# Redesigning a minibinder against a DUF1993 domain-containing protein

The target, a DUF1993 domain-containing protein from Dothideomycetidae: MSVLYEMSSDLPPYTGIPLITRGLTQLSHQIAKAEEWASQNNVSSEDLVQRRLKEDMLPLSFQVQFSTNVAKGVLSKLAGLEDVKLEDNETTLAELRERVDRVAELFRAVEGRKDLFEGKEEQEITVNVPSKEFKFTGLVYLQYWVLPNFFFHITTAYDLFRQEGVPLGKGDFLGTP

The starting binder, 73 residues long: DYNMKRLLKGALVFLRLKAKRGDPMTDSMKELLAILDKNDAMGGDNEDLIAEAAELVEKYEDLQEFMYEIYMQ

Predicted starting complex, target first:
């Protein structure tokens, strides 16, 4: 393997594992703070998960569901693991937190398993969306589809919590270094 | 990949918003809204109505593009 090839693969698909794991951990933390805040302020958990940042954006439940589904796809499409089925039917914050925690546990189960992601940079990955089929290399899939989508939706969830009055700050999103 | 049942729940929200605002809706969108409203009135988990809605989306290109737009929100 040439030095140029090795340098061009410095960002292997495994690099998504610690990034997404941390994002899921912090999303769970934010939901937990939202649960506590909702209880203290007599805000219905069922109502909160249906709130949206704008009328023409999807509700909080969808933001969490999408973020966890795109994250979970890394494990099946890149790591080759069996897809774990999640029902997208959560109606409470506690149910959403449980979903996030379940996906975070799947990611923790592959910590250190760089072998599962070796050679996947150029593997063809297919993503089916309504009316369209996208084909990516494993590297493009992770860096330009998965990570942007994941962080887009967890950021939307953060902003939605903030709009509703949940006392979050950037540290709740980033975590401690 | 994507979950059609979840996206149809999103479609209901957007179609209701269009109706509330008076935004233009195609005949196929009106038909989809009618199916999804009926499903929601029955608890949201009627598999026959969900399958009917999914089949309608497969039939009409404008509904397919609408579902993609929802997915990209």
């Amino acid at each position: 393997m040439s030095v140029l090839y090795e340098m061009s693969s410095d960002l292997p698909p495994y690099t998504g594992i610690p990034l997404i794991t941390r994002g899921l951990t912090q999303l769970s933390h934010q939901i937990a703070k939202a649960e506590e805040w909702a209880s203290q302020n007599n805000v219905s958990s069922e109502d909160l998960v249906q709130r949206r940042l704008k009328e023409d954006m999807l509700p909080l439940s969808f933001q969490v569901q999408f973020s966890t589904n795109v994250a979970k796809g890394v494990l099946s499409k890149l790591a080759g693991l069996e897809d774990v089925k999640l029902e997208d039917n959560e109606t409470t914050l506690a149910e959403l937190r449980e979903r996030v925690d379940r996906v975070a546990e799947l990611f923790r189960a592959v910590e250190g398993r760089k072998d599962l992601f070796e050679g996947k940079e150029e593997q063809e990955i297919t993503v089916n969306v309504p009316s369209k089929e996208f084909k990516f290399t494993g590297l493009v899939y992770l860096q330009y589809w998965v990570l942007p989508n994941f962080f887009f939706h967890i950021t939307t969830a953060y902003d939605l919590f903030r709009q509703e009055g949940v006392p979050l700050g950037k540290g709740d999103f980033l975590g401690t270094p | 990949d994507y979950n059609m049942k979840r996206l149809l729940k999103g479609a209901l929200v957007f179609l209701r918003l269009k109706a509330k605002r008076g935004d233009p809706m195609t005949d196929s969108m009106k038909e989809l809204l009618a199916i999804l409203d009926k499903n929601d009135a029955m608890g949201g988990d009627n598999e026959d109505l969900i399958a009917e809605a999914a089949e309608l989306v497969e039939k009409y290109e404008d509904l397919q593009e609408f579902m993609y737009e929802i997915y990209m929100q």

The target site included an aromatic helical surface (F62 and F66), a loop running from acidic to hydrophobic (E55, D56, M57, L58 and P59), and a stretch of strand and loop from V127 to F134, along with K77, D88 and W145. The binder met it with its N-terminal loop, helix 1, helix 4 and C-terminal residue.

All structures here were modelled, and every binding outcome is a prediction rather than a measurement. Each step changed the binder and was compared with the baseline, the best design up to that point.

Step 1. The predicted effect of N3S+R6K was target engagement comparable to the baseline. In the N-terminal loop, N3 had hydrogen-bonded to target D88, which the shorter serine only grazed. On helix 1, K6 kept arginine's packing against target F62 and D88, reached Q65 and F66, and formed a salt bridge with D88. These gains may have offset the lost hydrogen bond and some packing lost elsewhere. Neither change was kept.

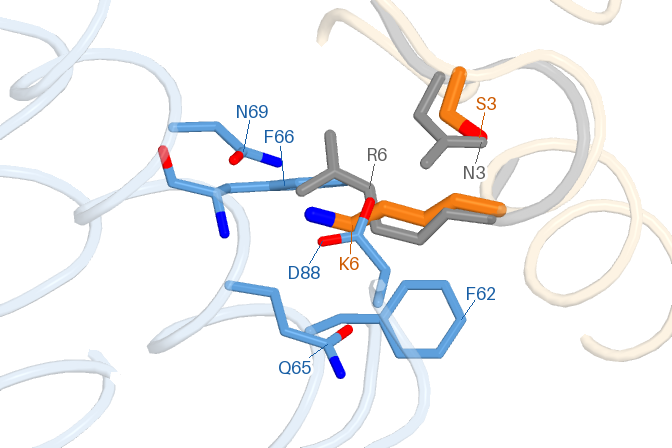
N3S+R6K near target F62, Q65, F66 and D88, with old side chains in gray, new ones in orange and target residues in blue. The close-ups each come from a single predicted structure, whose polar contacts are dashed; a bond that most other predictions lack is treated as absent in the text.

Step 2. N3V+I70L was predicted to destabilize the complex. Valine could not supply N3's hydrogen bond to target D88, and leucine reshaped a helix 4 side chain that had rested on target L58. The model could not place this binder reliably, so the cause remained unclear, and the starting design stayed.

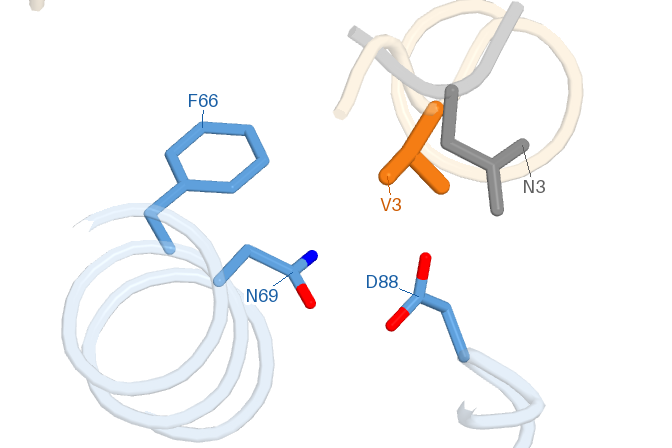
N3V near target F66, N69 and D88.

Step 3. The consequence of L17V was essentially preserved binding in the prediction. On helix 1, leucine had lain against target E55 and D56, while the shorter valine touched only E55. Leucine's extra reach toward this acidic loop apparently added little. The baseline did not change.

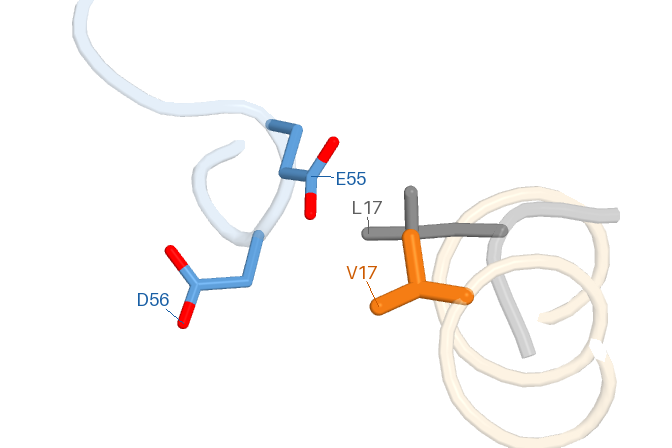
L17V beside target E55 and D56.

Step 4. R6M+L17V improved predicted engagement relative to the baseline. V17 again touched only target E55. M6 retained the contacts with target F62 and D88 and added Q65 and F66, while neighboring binder L7 shifted from target F62 to F66. Since L17V alone had been neutral, R6M probably supplied the gain. Lysine had reached the same residues in step 1, suggesting that methionine's uncharged, flexible chain better suited the aromatic rings, although that step had also altered N3. Both changes were carried forward.

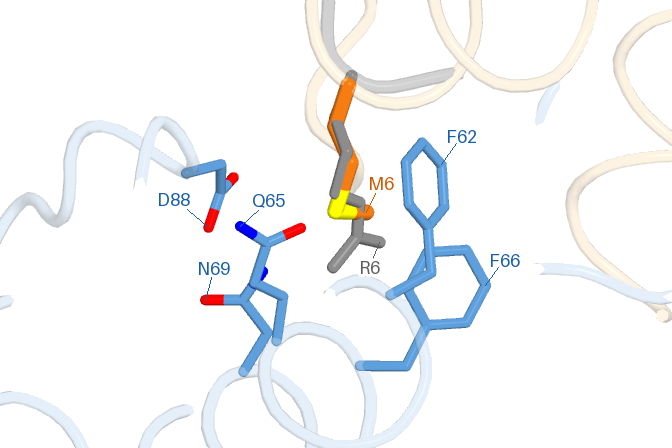
R6M among target F62, Q65, F66 and D88.

Step 5. The modelled outcome of N3H+K9I was a less stable complex. H3 kept the hydrogen bond to target D88 and added packing there. On helix 1, however, K9 had lain against target F62 and hydrogen-bonded to the D88 backbone, whereas isoleucine made no lasting contact. Binder L7 also left target F66. The loss of the long, polar lysine was a plausible cause, though it was not tested alone. Both changes were discarded.

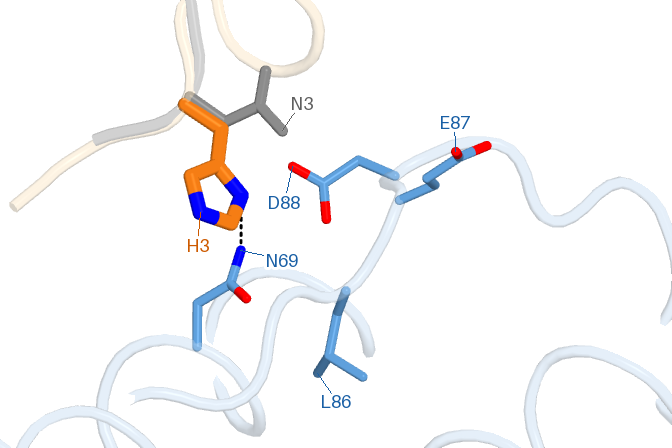
N3H near target N69, E87 and D88.

Step 6. Y71R+Q73W greatly weakened predicted binding. Y71 on helix 4 had packed against target V129, P130 and W145, and the terminal Q73 against target L58. The variant had no trustworthy modelled position. Putting a charge into a hydrophobic cluster could have been costly, as could the bulk of tryptophan, and neither change was retained.

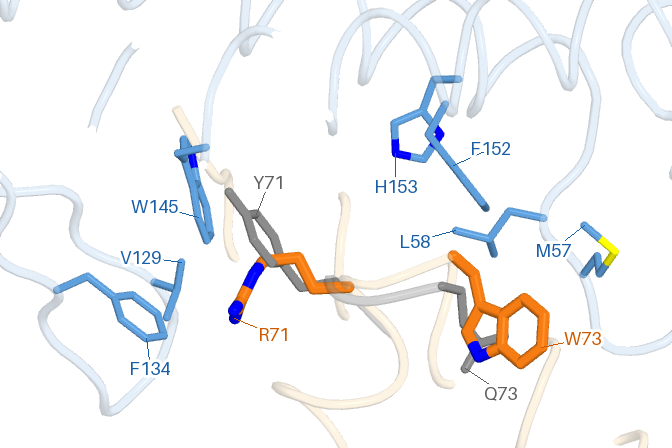
Y71R+Q73W with target M57, L58, V129, F134 and W145.

Step 7. The effect of D1L+Y68F was reduced engagement in the model. At the N-terminus, D1 had formed a salt bridge with target K77, hydrogen-bonded to the backbone and side chain of N128, and packed against V127. Leucine merely touched K77. On helix 4, F68 kept tyrosine's contacts with target V129, P130, K132 and F134, so suspicion fell mainly on D1L. Binder M6 and L7 also lost target F66. The baseline stood.

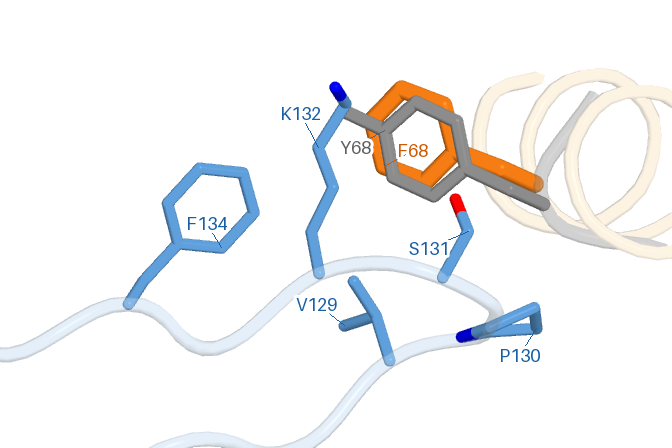
Y68F against target V129, P130, K132 and F134.

Step 8. Y68K was predicted to destabilize the complex, and the model found no dependable arrangement for it. This single change removed the ring that had covered target V129, P130 and F134, and introduced a positive charge where tyrosine had touched target K132. Lost packing and charge repulsion were both reasonable explanations. Y68 stayed.

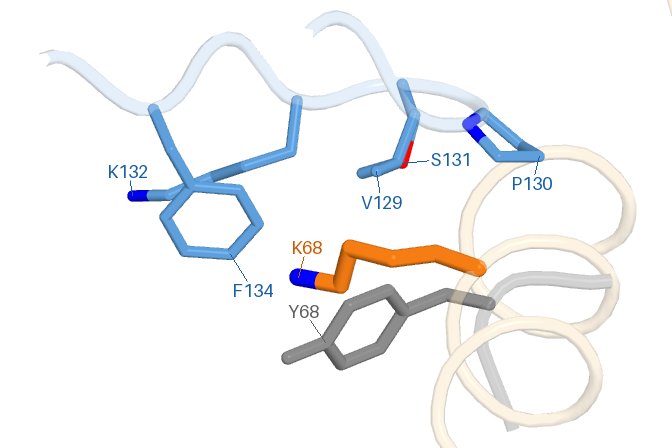
Y68K with target V129, P130, K132 and F134.

Step 9. The predicted consequence of D1L+Q64I was weakened binding. On helix 4, I64 packed against target P130 and S131, which glutamine had only brushed. L1 again gave up the salt bridge to target K77 and the hydrogen bonds to N128. A second decline involving D1L strengthened the case for aspartate, without isolating it. Neither change was adopted.

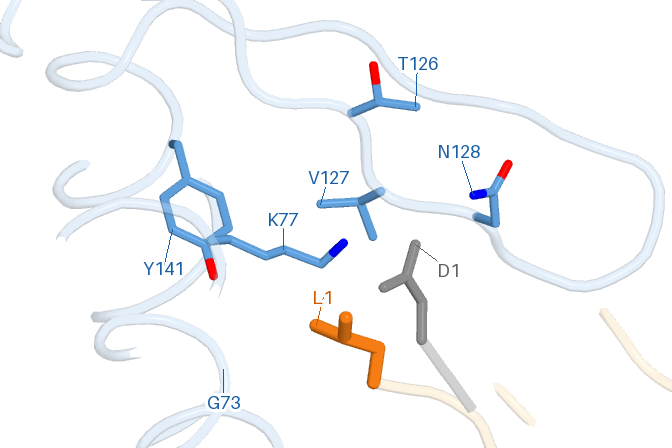
D1L near target K77, V127 and N128.

Step 10. G10F+V13K reduced predicted engagement relative to the baseline. Both helix 1 positions had made only marginal contact. F10 now packed against target R52, M57 and L58, and K13 formed a salt bridge with target E55 but sat close to the positive R52. Binder M6 and L7 lost target F66. Repulsion, or a large ring shifting the helix, may have outweighed the new contacts. Both changes were dropped.

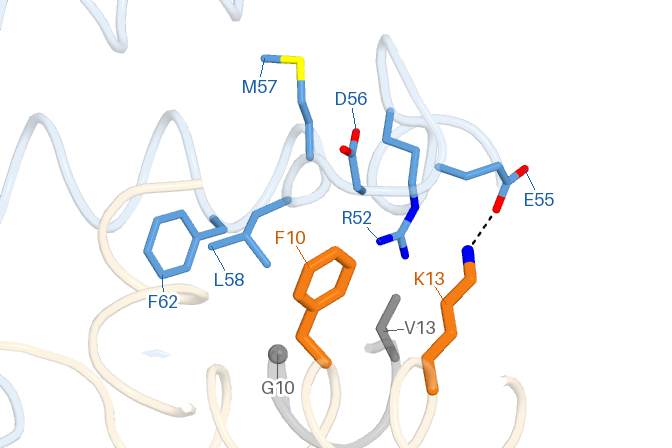
G10F+V13K near target R52, E55, M57 and L58.

Step 11. The computed outcome of V13I+M42A was a more stable complex. V13 had barely reached target R52, while the longer isoleucine packed against target P59, adding a hydrophobic contact without the charge that lysine had brought. Position 42, on helix 2, had no persistent target contact as either methionine or alanine. V13I therefore offered the more visible explanation, though an indirect effect of M42A could not be excluded. Both entered the baseline.

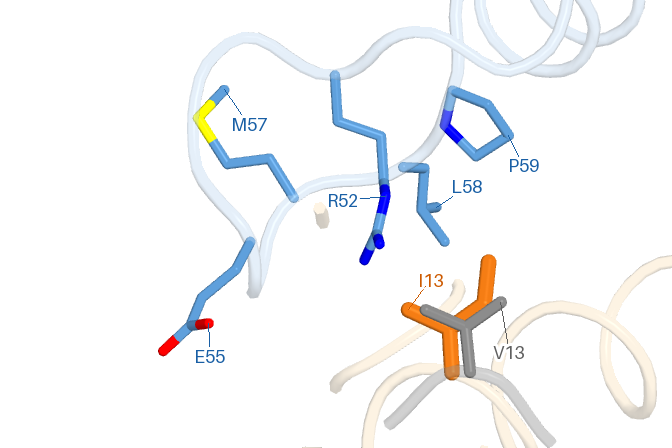
V13I near target R52, L58 and P59.

Step 12. F14I strengthened predicted binding. On helix 1, phenylalanine had spread across target D56, M57 and L58, whereas isoleucine touched only D56. Binder Q73 gained a hydrogen bond to the target D56 backbone, and binder D1 lost its bond to the target N128 side chain. Removing the ring may have let the binder's C-terminus settle against the loop, a reminder that broader contact need not mean a better fit. F14I was carried forward.

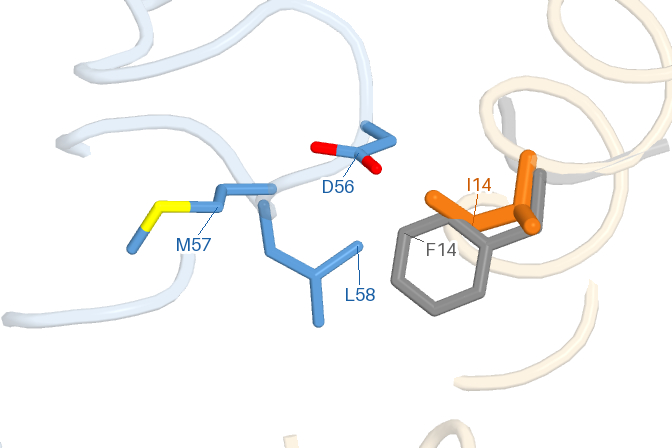
F14I beside target D56, M57 and L58.

Step 13. The predicted effect of R21K+Q73E was reduced engagement. R21 on helix 1 had formed salt bridges with target E55 and D56. Lysine held only E55, and neighboring binder K20 lost its own bridge to that residue. E73 packed against target M57 and L58 but lost the hydrogen bond to the D56 backbone, plausibly because glutamate lacks glutamine's amide donor. Either change could have hurt the pairing with this acidic loop, and neither was kept.

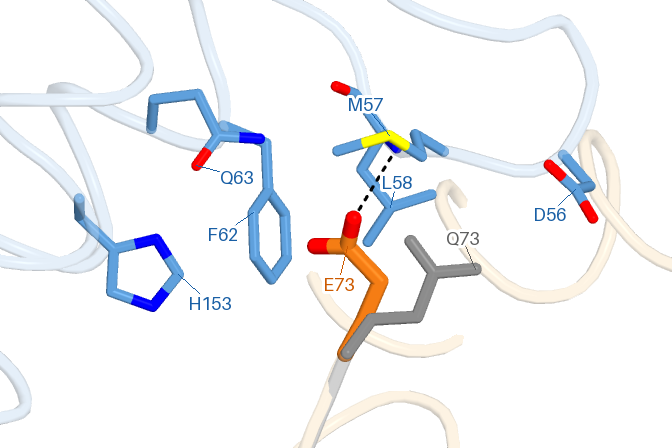
Q73E near target D56, M57 and L58.

Step 14. Q64S left the modelled stability of the complex about the same. Glutamine had skimmed target S131, and serine skimmed P130 and S131, consistent with a peripheral position on helix 4. The salt bridge between binder E65 and target K132 disappeared with no clear penalty. The baseline kept Q64.

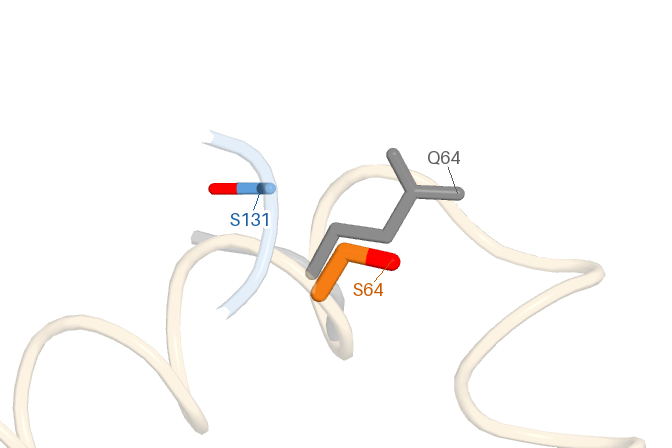
Q64S beside target S131.

Step 15. The consequence of Y2T+Y68M was weaker predicted binding. In the N-terminal loop, Y2 had covered target N128, V129 and P130, but the small threonine made no sustained contact. M68 touched target V129, P130 and F134 but lost K132. Binder N3 also lost its hydrogen bond to target D88, while binder K5 gained a salt bridge to target E87. Reduced aromatic coverage was a likely cause, though the two changes could not be separated. Both tyrosines stayed.

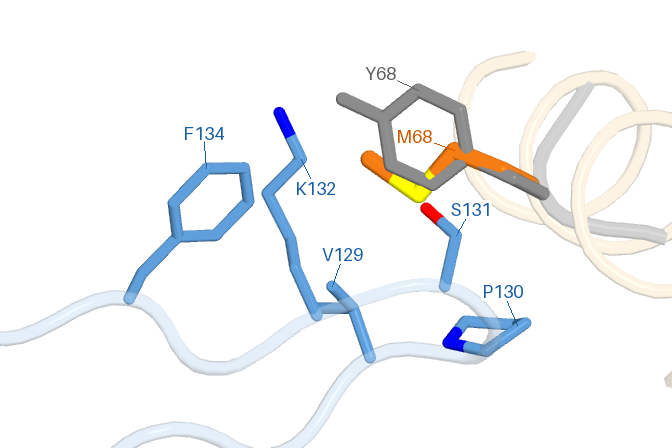
Y68M against target V129, P130, K132 and F134.

Step 16. V17K+R21A reduced computed engagement relative to the baseline. K17 lay against target E55 and D56, as valine did in the current baseline, but formed no salt bridge. A21 lost arginine's contacts with both acids, and binder K20 again lost its bridge to target E55. A positive charge one helical turn away apparently could not stand in for R21. The changes were set aside.

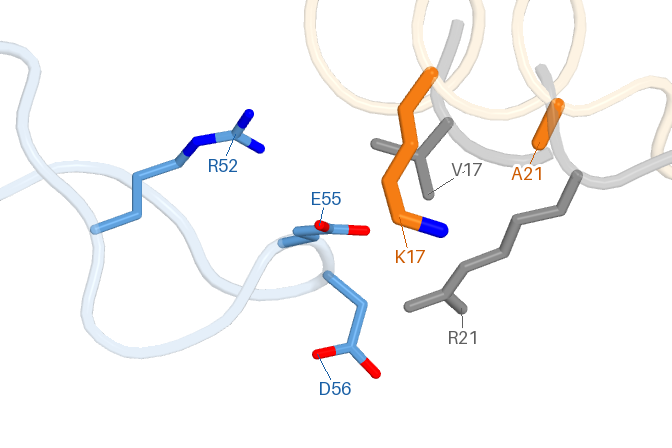
V17K+R21A near target R52, E55 and D56.

Step 17. The predicted outcome of I14V was a complex of roughly unchanged stability. Valine only grazed target D56, where isoleucine had packed. Binder R21 lost its packing against target D56, and binder Q73 moved from target L58 to M57. Together with step 12, this suggested that avoiding bulk at position 14 mattered more than direct contact. I14 remained.

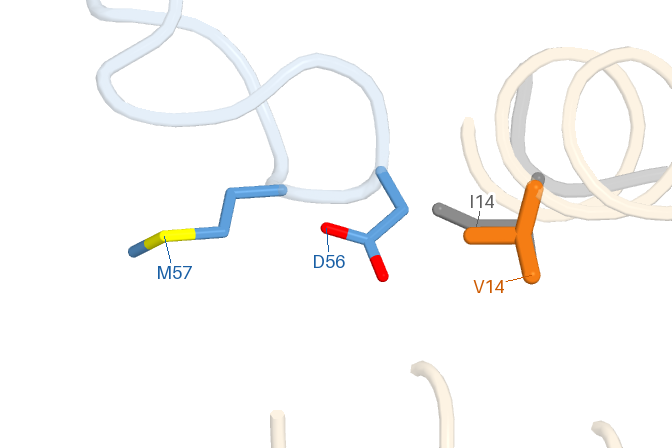
I14V beside target D56 and M57.

Step 18. Y2M+M72F greatly weakened predicted binding. M2 lay against target F62 and F66, abandoning tyrosine's place on N128, V129 and P130. On helix 4, F72 kept methionine's contact with target W145 and added F134. Binder D1 lost target V127, L7 lost target F66, and E65 lost its bridge to target K132. As in step 15, removing Y2 may have loosened the N-terminal loop, but crowding by F72 was also possible. Neither change was kept.

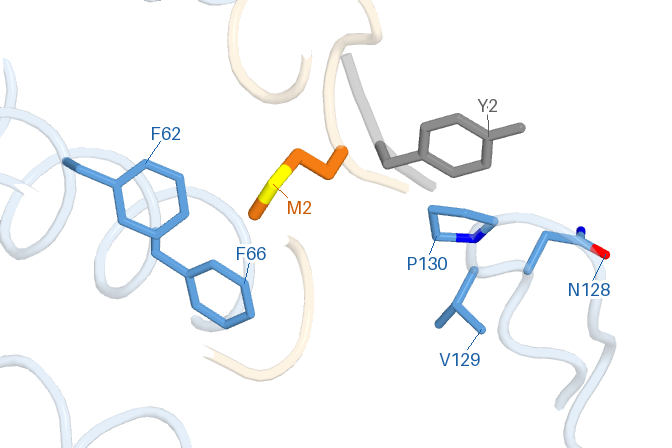
Y2M with target F62, F66, N128, V129 and P130.

The best design overall was the baseline set in step 12, carrying R6M+V13I+F14I+L17V+M42A. Its interface was modelled with confidence, and its predicted binding was far better than that of the starting design.

The final sequence: DYNMKMLLKGALIILRVKAKRGDPMTDSMKELLAILDKNDAAGGDNEDLIAEAAELVEKYEDLQEFMYEIYMQ

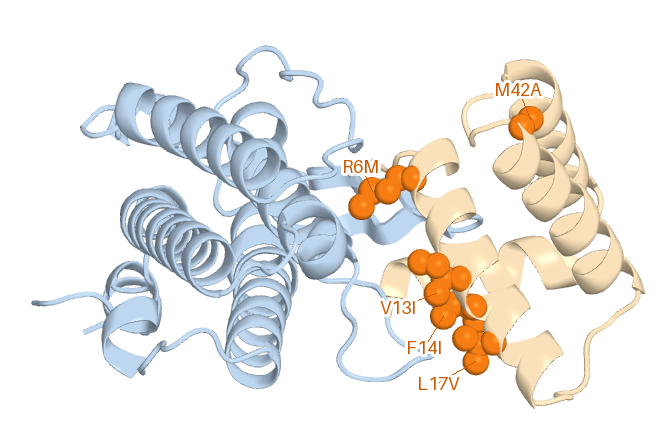
The whole final complex, with the target in pale blue, the binder in pale orange and the side chains that differ from the start as orange spheres.

On helix 1, the predictions favored moderately sized hydrophobic side chains: methionine at position 6 against target F62 and F66, isoleucine at 13 against target P59, and isoleucine or valine at 14 beside target D56. Position 17 accepted leucine or valine. Around target V129 and P130, they favored keeping binder Y2, Y68 and Y71, with Y68 extending to target F134 and Y71 to target W145.

The preferred polar contacts paired binder D1 with target K77 and N128, N3 with target D88, K20 with target E55, R21 with both target E55 and D56, and Q73 with the target D56 backbone. Much of the support for these residues, and for Y2 and Y71, came from paired changes, so their individual contributions remained uncertain.

The clearest things to avoid were lysine at position 68 and phenylalanine at 14, each tested alone. More tentatively, the predictions argued against a bulky ring at 10, a positive charge at 13 near target R52 or at 71 in the hydrophobic cluster, and giving up the polar contacts of D1 or R21.